User: How does this antibody Fv sit on its target, mitochondrial monothiol glutaredoxin-5 from Saccharomyces cerevisiae?

Target: LSTEIRKAIEDAIESAPVVLFMKGTPEFPKCGFSRATIGLLGNQGVDPAKFAAYNVLEDPELREGIKEFSEWPTIPQLYVNKEFIGGCDVITSMARSGELADLLEEAQALVPEEEEETKDR

Starting design: VH: EVQLVQSGAEVKKPGESLKISCKGSGYDSNIKILGWVRQMPGKGLEWMGMIFFDTQYAYYSEKFKVQVTISADKSISTAYLQWSSLKASDTAMYYCARNKKRTTLWGAYWGQGTLVTVSS VL: DIVMTQTPLSLSVTPGQPASISCRSSQSVDDSDGTSLLHWYLQKPGQSPQLLIYEGSNRASGVPDRFSGSGSGTDFTLKISRVEAEDVGVYYCMQLFKVPWTFGQGTKVEIK

Structure prediction before any mutation:
Amino acid sequence: LSTEIRKAIEDAIESAPVVLFMKGTPEFPKCGFSRATIGLLGNQGVDPAKFAAYNVLEDPELREGIKEFSEWPTIPQLYVNKEFIGGCDVITSMARSGELADLLEEAQALVPEEEEETKDR
Amino acid sequence: EVQLVQSGAEVKKPGESLKISCKGSGYDSNIKILGWVRQMPGKGLEWMGMIFFDTQYAYYSEKFKVQVTISADKSISTAYLQWSSLKASDTAMYYCARNKKRTTLWGAYWGQGTLVTVSS
Amino acid sequence: DIVMTQTPLSLSVTPGQPASISCRSSQSVDDSDGTSLLHWYLQKPGQSPQLLIYEGSNRASGVPDRFSGSGSGTDFTLKISRVEAEDVGVYYCMQLFKVPWTFGQGTKVEIK
């Protein structure tokens, strides 16, 4: 893992409280795992102002480098407050248990509760 | 150099609690992800789950989710596998395993195994 | 869960002869970049497992070149070109594509 790629990864995970390395973009995901993860984050209510996504398909060195950085073999990869949380299946498990919601709330990354309650009667 | 050292064999009775350990040592002691594997007598390997040392999050295979607790103490590079109430069916060899540093090659390093025997 | 099925479950081989072990997964274990997230391990009698082959076809450090892996998608093969006495043990495939990660049932290799 080159010094340049490591620095780029470190800068990326610091760019927002919630950072996702994915295949494609949130608007146009390019694999099912990345699509499912974006959907899960949306369903959890992640504040767009607190979220950044990085498309690893645009940078093969980043794509391989992030796997070495996290020691995790697949994309997508979620970081919250600079810490690696997991890939799609781990995030899905955390969503089912409520642990993902707790993590995102602790990171202050959720859309304010009052706006969410006004849509639910 | 020895990479993962597990606690010694245990003989227990049903209903007792148990916590076994797996400690990383040497040059490559900074663990990111460590997994536990069960091998029942005469049977194959079963992946039980893993712990992310940085976040302390444990992921469990569904079969093991309510049967064990996986935890870690990052400050001493040690992971734990824990039962609150052992059953005879928990009799098995338990291994820990991890990646080689800065690779995705899980199972490059294995502990020596901890034999747990649960009998009345 | 991805089910990994090994065949045969047991092999008895004359020393110096080849051996071949099949591992089939219930769904593809290939990443979209073409990498097969499948490893092979050997557990020698009385020992911990050891990594032999990673990502379908790459030998781990120190593994003799008589071991080779091939395949992709759902169908993988481990071959030993000339079985030696030290190769006795149980061979496992394992997928790392989707958690929970899962092992095959194992293939026991013996010398006859």

Expert: Every structure and binding outcome here is a computational prediction, not a measurement. HC and LC mark the binder's heavy and light chains, and residues without a prefix are the target's. Numbering is sequential along each chain, with no antibody scheme.

HC Ile33, HC Met50, HC Phe52, LC Val99 and LC Trp101 gather around target Trp72. HC Tyr57 and HC Tyr59 rest on the helix bearing Val90, CDR-H3 lies by Glu71, and the aspartates of CDR-L1 face Lys23, Arg63 and Lys67. This is the initial working design, and each variant is compared with the working design of the moment.

User: What happens with HC p.Thr103Arg + LC p.Asp33Ala?

Expert: HC Thr103 grazes Glu71, while LC Asp33 forms salt bridges with Arg63 and Lys67. Predicted affinity decreases sharply. No reliable pose emerges, so the new contacts are unknown. Removing a charge partner of that basic patch is a plausible cause, but neither edit is isolated.

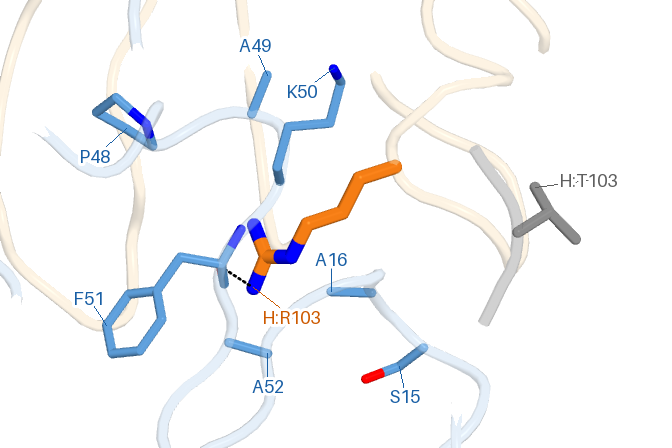
HC p.Thr103Arg near target Pro48, Lys50 and Phe51, with the old binder overlaid on the new pose, the old side chain gray, the new orange and target residues blue. The close-ups each come from a single predicted structure, whose polar contacts are dashed; the description keeps to bonds found in a majority of the models.

User: And HC p.Ile33Glu + LC p.Asp31Trp?

Expert: HC Ile33 lies against Trp72, and LC Asp31 pairs with Lys23 and Lys67. There is a large decrease in predicted affinity, and the binder's placement is again uncertain. Either a carboxylate beside Trp72 or a bulky neutral ring between the lysines could be responsible.

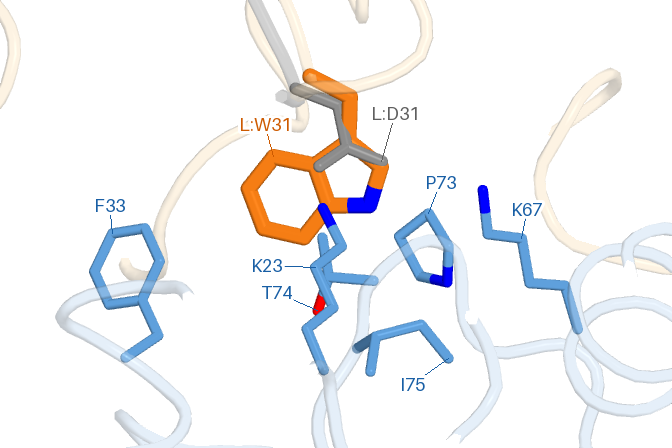
LC p.Asp31Trp with target Lys23, Phe33 and Lys67.

User: What about HC p.Asp54Lys + HC p.Thr103Gly?

Expert: The old residues only brush Glu83 and Glu71, respectively. Predicted affinity is about unchanged. The lysine forms a salt bridge with Glu83 and the glycine a backbone hydrogen bond with Lys67, but hydrogen bonds to Ser93 and Glu71 disappear elsewhere, perhaps cancelling the benefit.

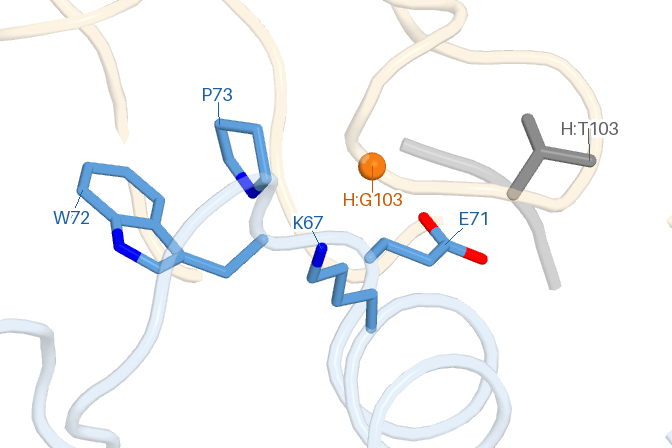
HC p.Thr103Gly with target Lys67 and Glu71, the old binder overlaid on the new pose.

User: How does HC p.Arg102Lys + HC p.Thr104Ile fare?

Expert: HC Arg102 sits near the like-charged Arg6 and bonds to Glu71 through its backbone. HC Thr104 touches Lys67, Glu71, Trp72 and Pro73. Predicted affinity decreases. The local bond and packing survive, but LC Asp33 loses its salt bridges to Arg63 and Lys67, which may be the cost.

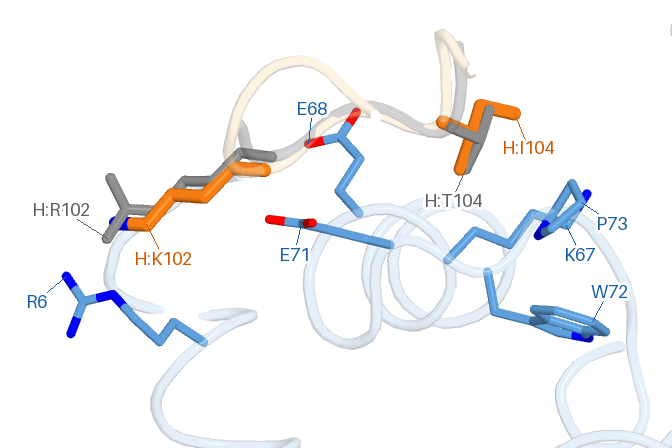
HC p.Arg102Lys + HC p.Thr104Ile with target Arg6, Lys67, Glu71 and Trp72.

User: And HC p.Thr103Gly alone?

Expert: Removing this threonine, which hardly reaches Glu71, leaves predicted affinity about level. The glycine backbone bonds to Glu68, while HC Arg102 lets go of Glu71. The threonine side chain appears dispensable.

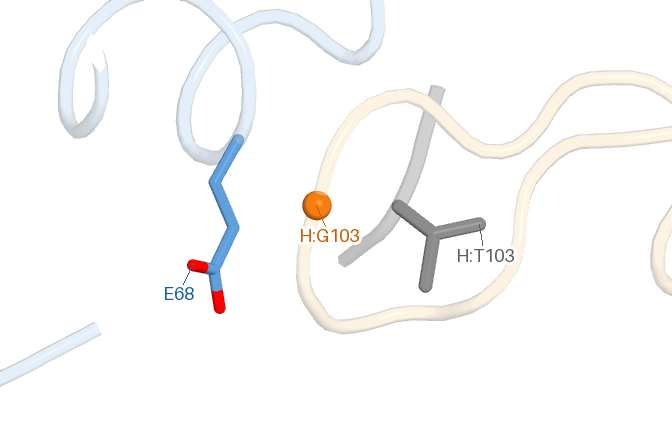
HC p.Thr103Gly with target Glu68.

User: What does HC p.Asp54Tyr + LC p.Leu37His do?

Expert: HC Asp54 skims Glu83, and LC Leu37 skims Pro73 and Thr74. The pair decreases predicted affinity. The tyrosine now rests on Glu83 and Ile85, and the histidine on Pro73 and Thr74, while HC Lys32 no longer packs against Glu71. Burying a polar histidine might outweigh the added packing, but the contacts give no clear explanation.

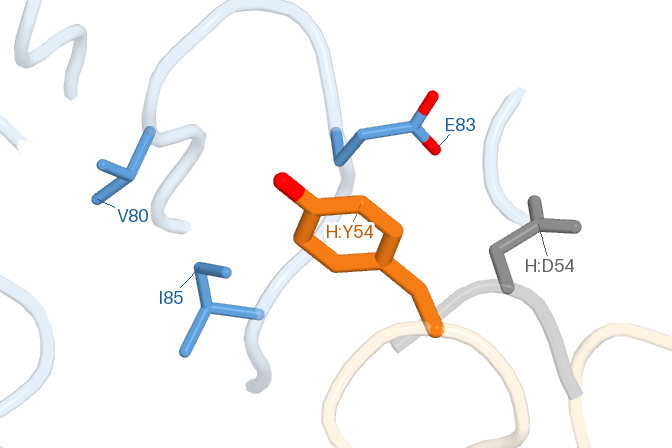
HC p.Asp54Tyr with target Val80, Glu83 and Ile85.

User: What about HC p.Asn99His + HC p.Arg102Phe?

Expert: Both old residues hydrogen-bond with Glu71, the arginine through its own backbone. Here predicted affinity decreases. Those bonds persist and the phenylalanine meets Arg6, Glu68 and Phe69, but HC Thr104 leaves Glu71 and Trp72. The new rings may shift CDR-H3 unfavorably.

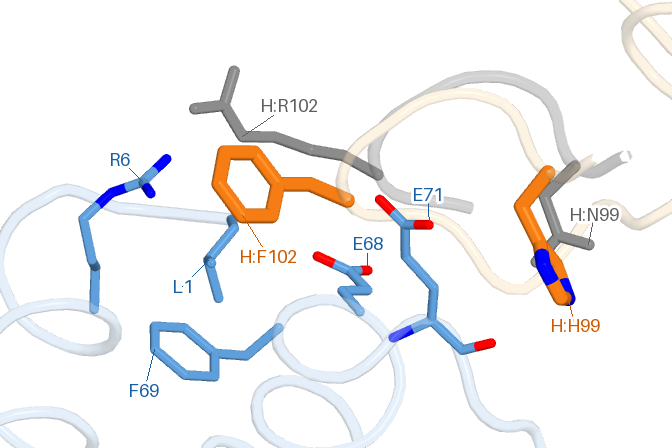
HC p.Asn99His + HC p.Arg102Phe with target Arg6, Glu68, Phe69 and Glu71.

User: And LC p.Asp31Tyr?

Expert: This replaces the aspartate bridging Lys23 and Lys67, and predicted affinity decreases steeply. The tyrosine hydrogen-bonds to Lys23 and the Ile75 backbone and lies against Phe33 and Thr74. These contacts apparently cannot replace a negative charge between the lysines. CDR-L3 also loses packing on Trp72 and Pro73.

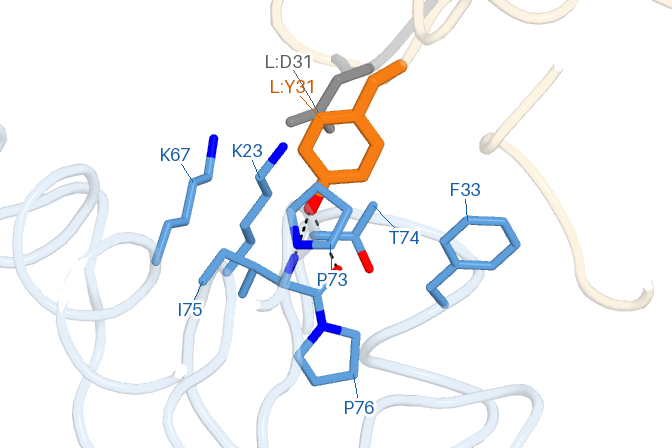
LC p.Asp31Tyr with target Lys23, Phe33, Lys67 and Ile75.

User: What comes of HC p.Tyr57Leu + HC p.Arg102Lys?

Expert: HC Tyr57 covers Val90, Met94 and Glu99 and hydrogen-bonds to Ser93, while the HC Arg102 backbone bonds to Glu71. Predicted affinity decreases greatly. The lysine keeps that backbone bond, but the leucine reaches only Met94, and LC Asp31 loses its salt bridges. Poorer coverage of the helix probably matters, although both variants containing HC Lys102 do badly.

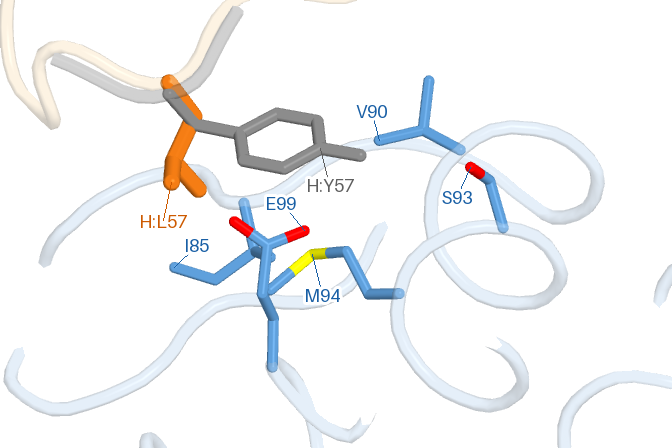
HC p.Tyr57Leu with target Val90, Ser93, Met94 and Glu99.

User: And LC p.Phe97Met?

Expert: LC Phe97 leans on Phe33. Predicted affinity holds roughly steady. Methionine keeps the contact, suggesting that a hydrophobic side chain serves here without being aromatic.

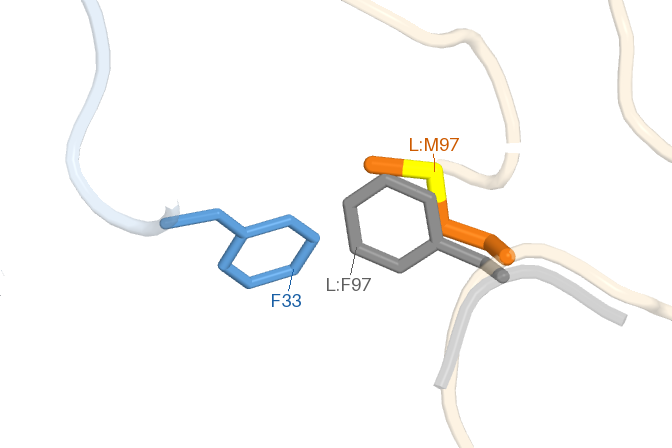
LC p.Phe97Met with target Phe33.

User: How about HC p.Thr104Ile + LC p.Phe97Leu?

Expert: The threonine touches Lys67, Glu71, Trp72 and Pro73, and the phenylalanine touches Phe33. Little changes in predicted affinity. The isoleucine retains all those partners but Trp72, and the leucine still meets Phe33, so the packing seems largely equivalent.

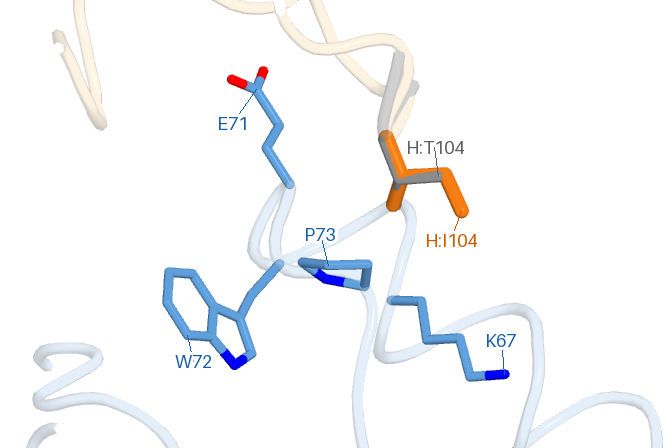
HC p.Thr104Ile with target Lys67, Glu71, Trp72 and Pro73.

User: What happens with HC p.Thr104Asp?

Expert: The same threonine, lying against Lys67 and Glu71 through Pro73, becomes acidic. Predicted affinity increases, and this variant becomes the working design. The aspartate has no stable target contact, so its own contacts do not explain the gain. HC Lys32 gains contacts with Ser70 and Glu71, HC Ile33 reaches Phe84, and HC Arg102 moves away from Arg6, which suggests that the binder settles differently.

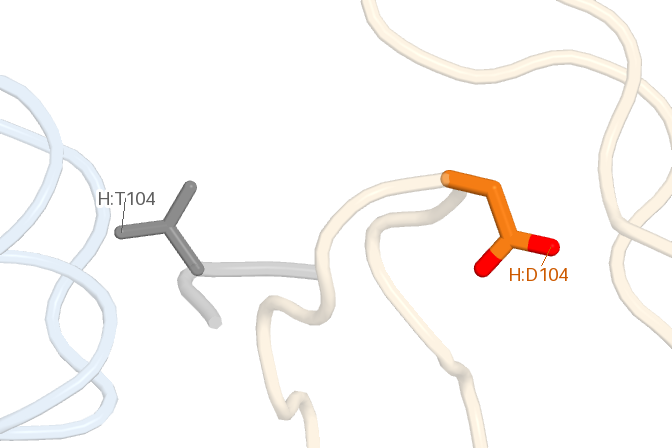
HC p.Thr104Asp, with the old binder overlaid on the new pose and no target residue near enough to draw.

User: And LC p.Phe97Leu on that background?

Expert: The phenylalanine's partner is still Phe33, and predicted affinity stays about the same. Leucine takes over the contact, again suggesting tolerance for different hydrophobic shapes. The edit is not kept.

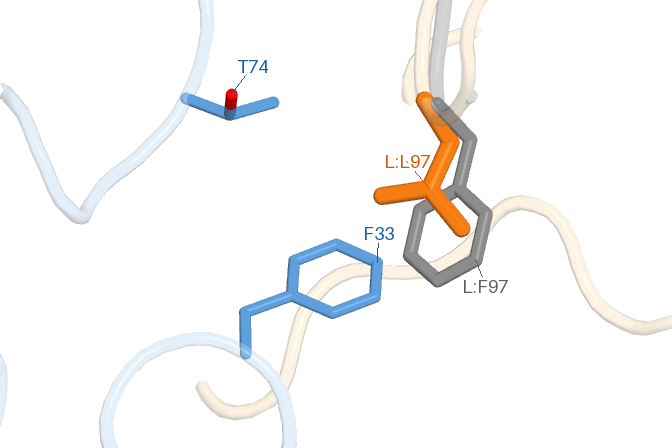
LC p.Phe97Leu with target Phe33 and Thr74.

User: What about LC p.Lys98Arg?

Expert: LC Lys98 makes only glancing contact with Asp89. Predicted affinity is essentially unchanged, so the lysine stays. Arginine forms a salt bridge with Asp89 and touches Phe33, but HC Trp106 comes off Pro73, possibly an even trade.

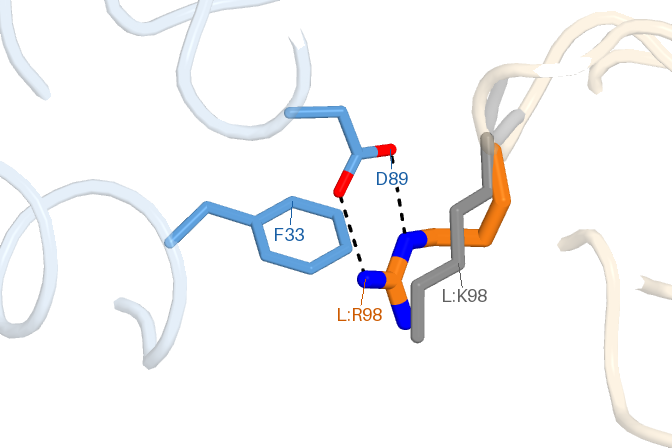
LC p.Lys98Arg with target Phe33 and Asp89.

User: How does HC p.Arg102Gly + LC p.Val99Leu fare?

Expert: In the working design, HC Arg102 just brushes Glu68. LC Val99 touches Trp72, Asp89 and Val90, with a backbone bond to Asp89. The pair increases predicted affinity, and both edits are carried forward. The glycine backbone bonds to Glu71, the leucine keeps Trp72 and Asp89, and hydrogen bonds return from HC Tyr57 to Ser93 and from HC Asn99 to Glu71. Glycine may relax the loop, or leucine may fit better beside Trp72; their effects are not separated.

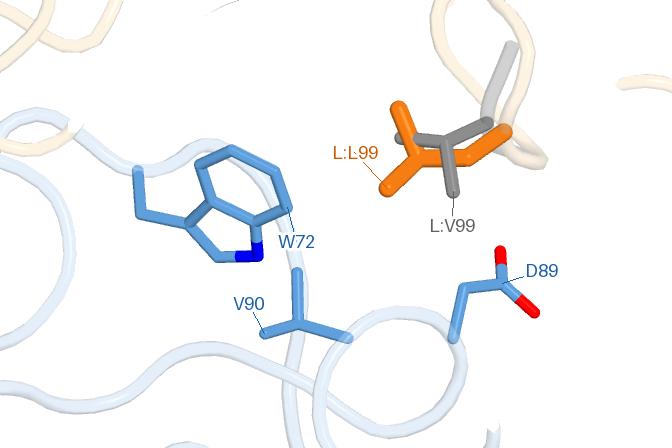
LC p.Val99Leu with target Trp72, Asp89 and Val90.

User: And HC p.Lys100Thr + LC p.Leu96Trp?

Expert: HC Lys100 lightly touches Glu71, as LC Leu96 does Pro73 and Thr74. A decrease in predicted affinity follows. The threonine stays peripheral and the tryptophan presses on Pro73, while HC Asn99 and HC Gly102 lose their bonds to Glu71. The large ring may displace CDR-H3, though the edit within that loop could also contribute.

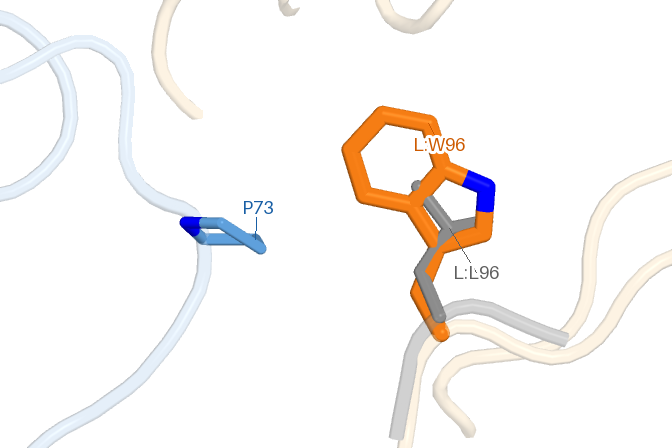
LC p.Leu96Trp with target Pro73.

User: What does HC p.Ile33Arg + HC p.Asp54Lys do?

Expert: HC Ile33 rests on Trp72, and HC Asp54 scarcely meets Glu83. Predicted affinity increases slightly, and both edits join the working design. The arginine lies along Trp72 and Phe84 and hydrogen-bonds to the backbone of Ser70 and Glu71, as suits a long side chain with a polar tip. The lysine forms a salt bridge with Glu83. Either could help, although that bridge brings no net gain in the earlier pairing with HC p.Thr103Gly.

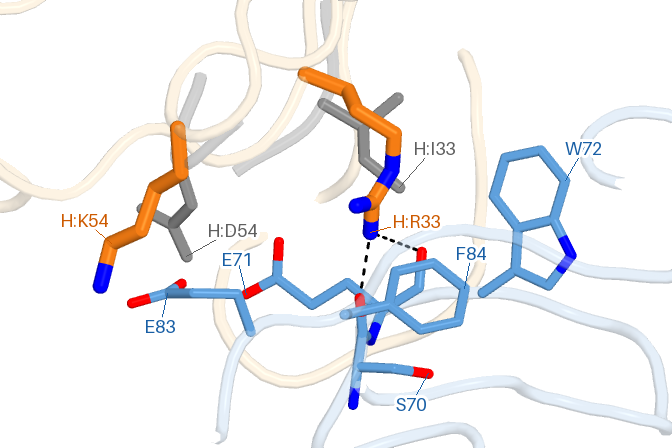
HC p.Ile33Arg + HC p.Asp54Lys with target Ser70, Glu71, Trp72, Glu83 and Phe84.

User: What about HC p.Arg33Ile + HC p.Thr103Gly?

Expert: HC Arg33 engages Ser70, Glu71, Trp72 and Phe84, whereas HC Thr103 grazes Glu68 and Glu71. Predicted affinity decreases, so neither edit is kept. The isoleucine touches only Trp72, and the glycine remains marginal. Because the glycine edit alone is neutral in the starting design, losing the arginine is the likelier cause.

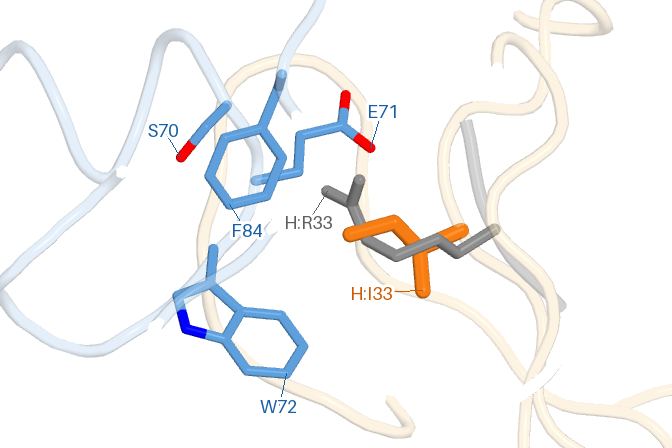
HC p.Arg33Ile with target Ser70, Glu71, Trp72 and Phe84.

User: Which design ranks highest overall?

Expert: It is the working design carrying HC p.Ile33Arg + HC p.Asp54Lys + HC p.Arg102Gly + HC p.Thr104Asp + LC p.Val99Leu. Relative to the start, predicted affinity increases greatly, and the interface is modelled with confidence.

Final design: VH: EVQLVQSGAEVKKPGESLKISCKGSGYDSNIKRLGWVRQMPGKGLEWMGMIFFKTQYAYYSEKFKVQVTISADKSISTAYLQWSSLKASDTAMYYCARNKKGTDLWGAYWGQGTLVTVSS VL: DIVMTQTPLSLSVTPGQPASISCRSSQSVDDSDGTSLLHWYLQKPGQSPQLLIYEGSNRASGVPDRFSGSGSGTDFTLKISRVEAEDVGVYYCMQLFKLPWTFGQGTKVEIK

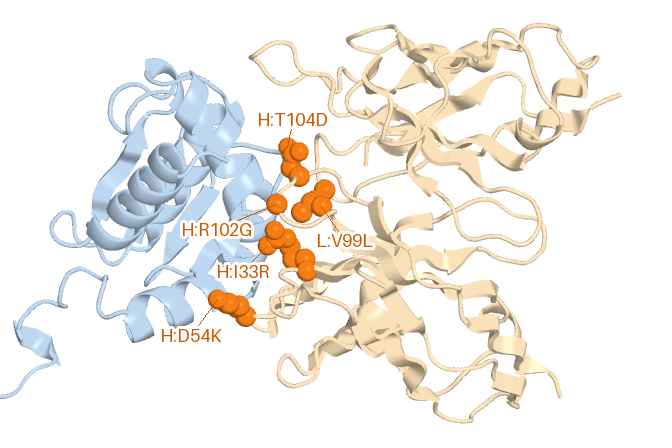
The whole final complex, with the target pale blue, the binder pale orange and side chains that differ from the start as orange spheres.

User: What does this target want from a binder?

Expert: The predictions favor a hydrophobic surround for Trp72, supplied by HC Met50, HC Phe52, LC Leu99 and LC Trp101, with HC Tyr57 and HC Tyr59 covering the Val90 helix. They also favor negative charge at LC 31 and LC 33, facing Lys23, Arg63 and Lys67. Arginine at HC 33, which combines packing with bonds to the target backbone, adds a little when paired with lysine at HC 54 opposite Glu83.

In CDR-H3 they favor aspartate at HC 104, which ends up against Trp72 and Pro73, and glycine at HC 102, at least alongside LC Leu99. LC 97 accepts phenylalanine, methionine or leucine against Phe33.

They argue against replacing the CDR-L1 aspartates that meet the basic patch. From paired edits only, they also discourage shrinking HC Tyr57 or adding rings at HC 54, HC 99, HC 102, LC 37 or LC 96, where extra packing comes with lower predicted affinity.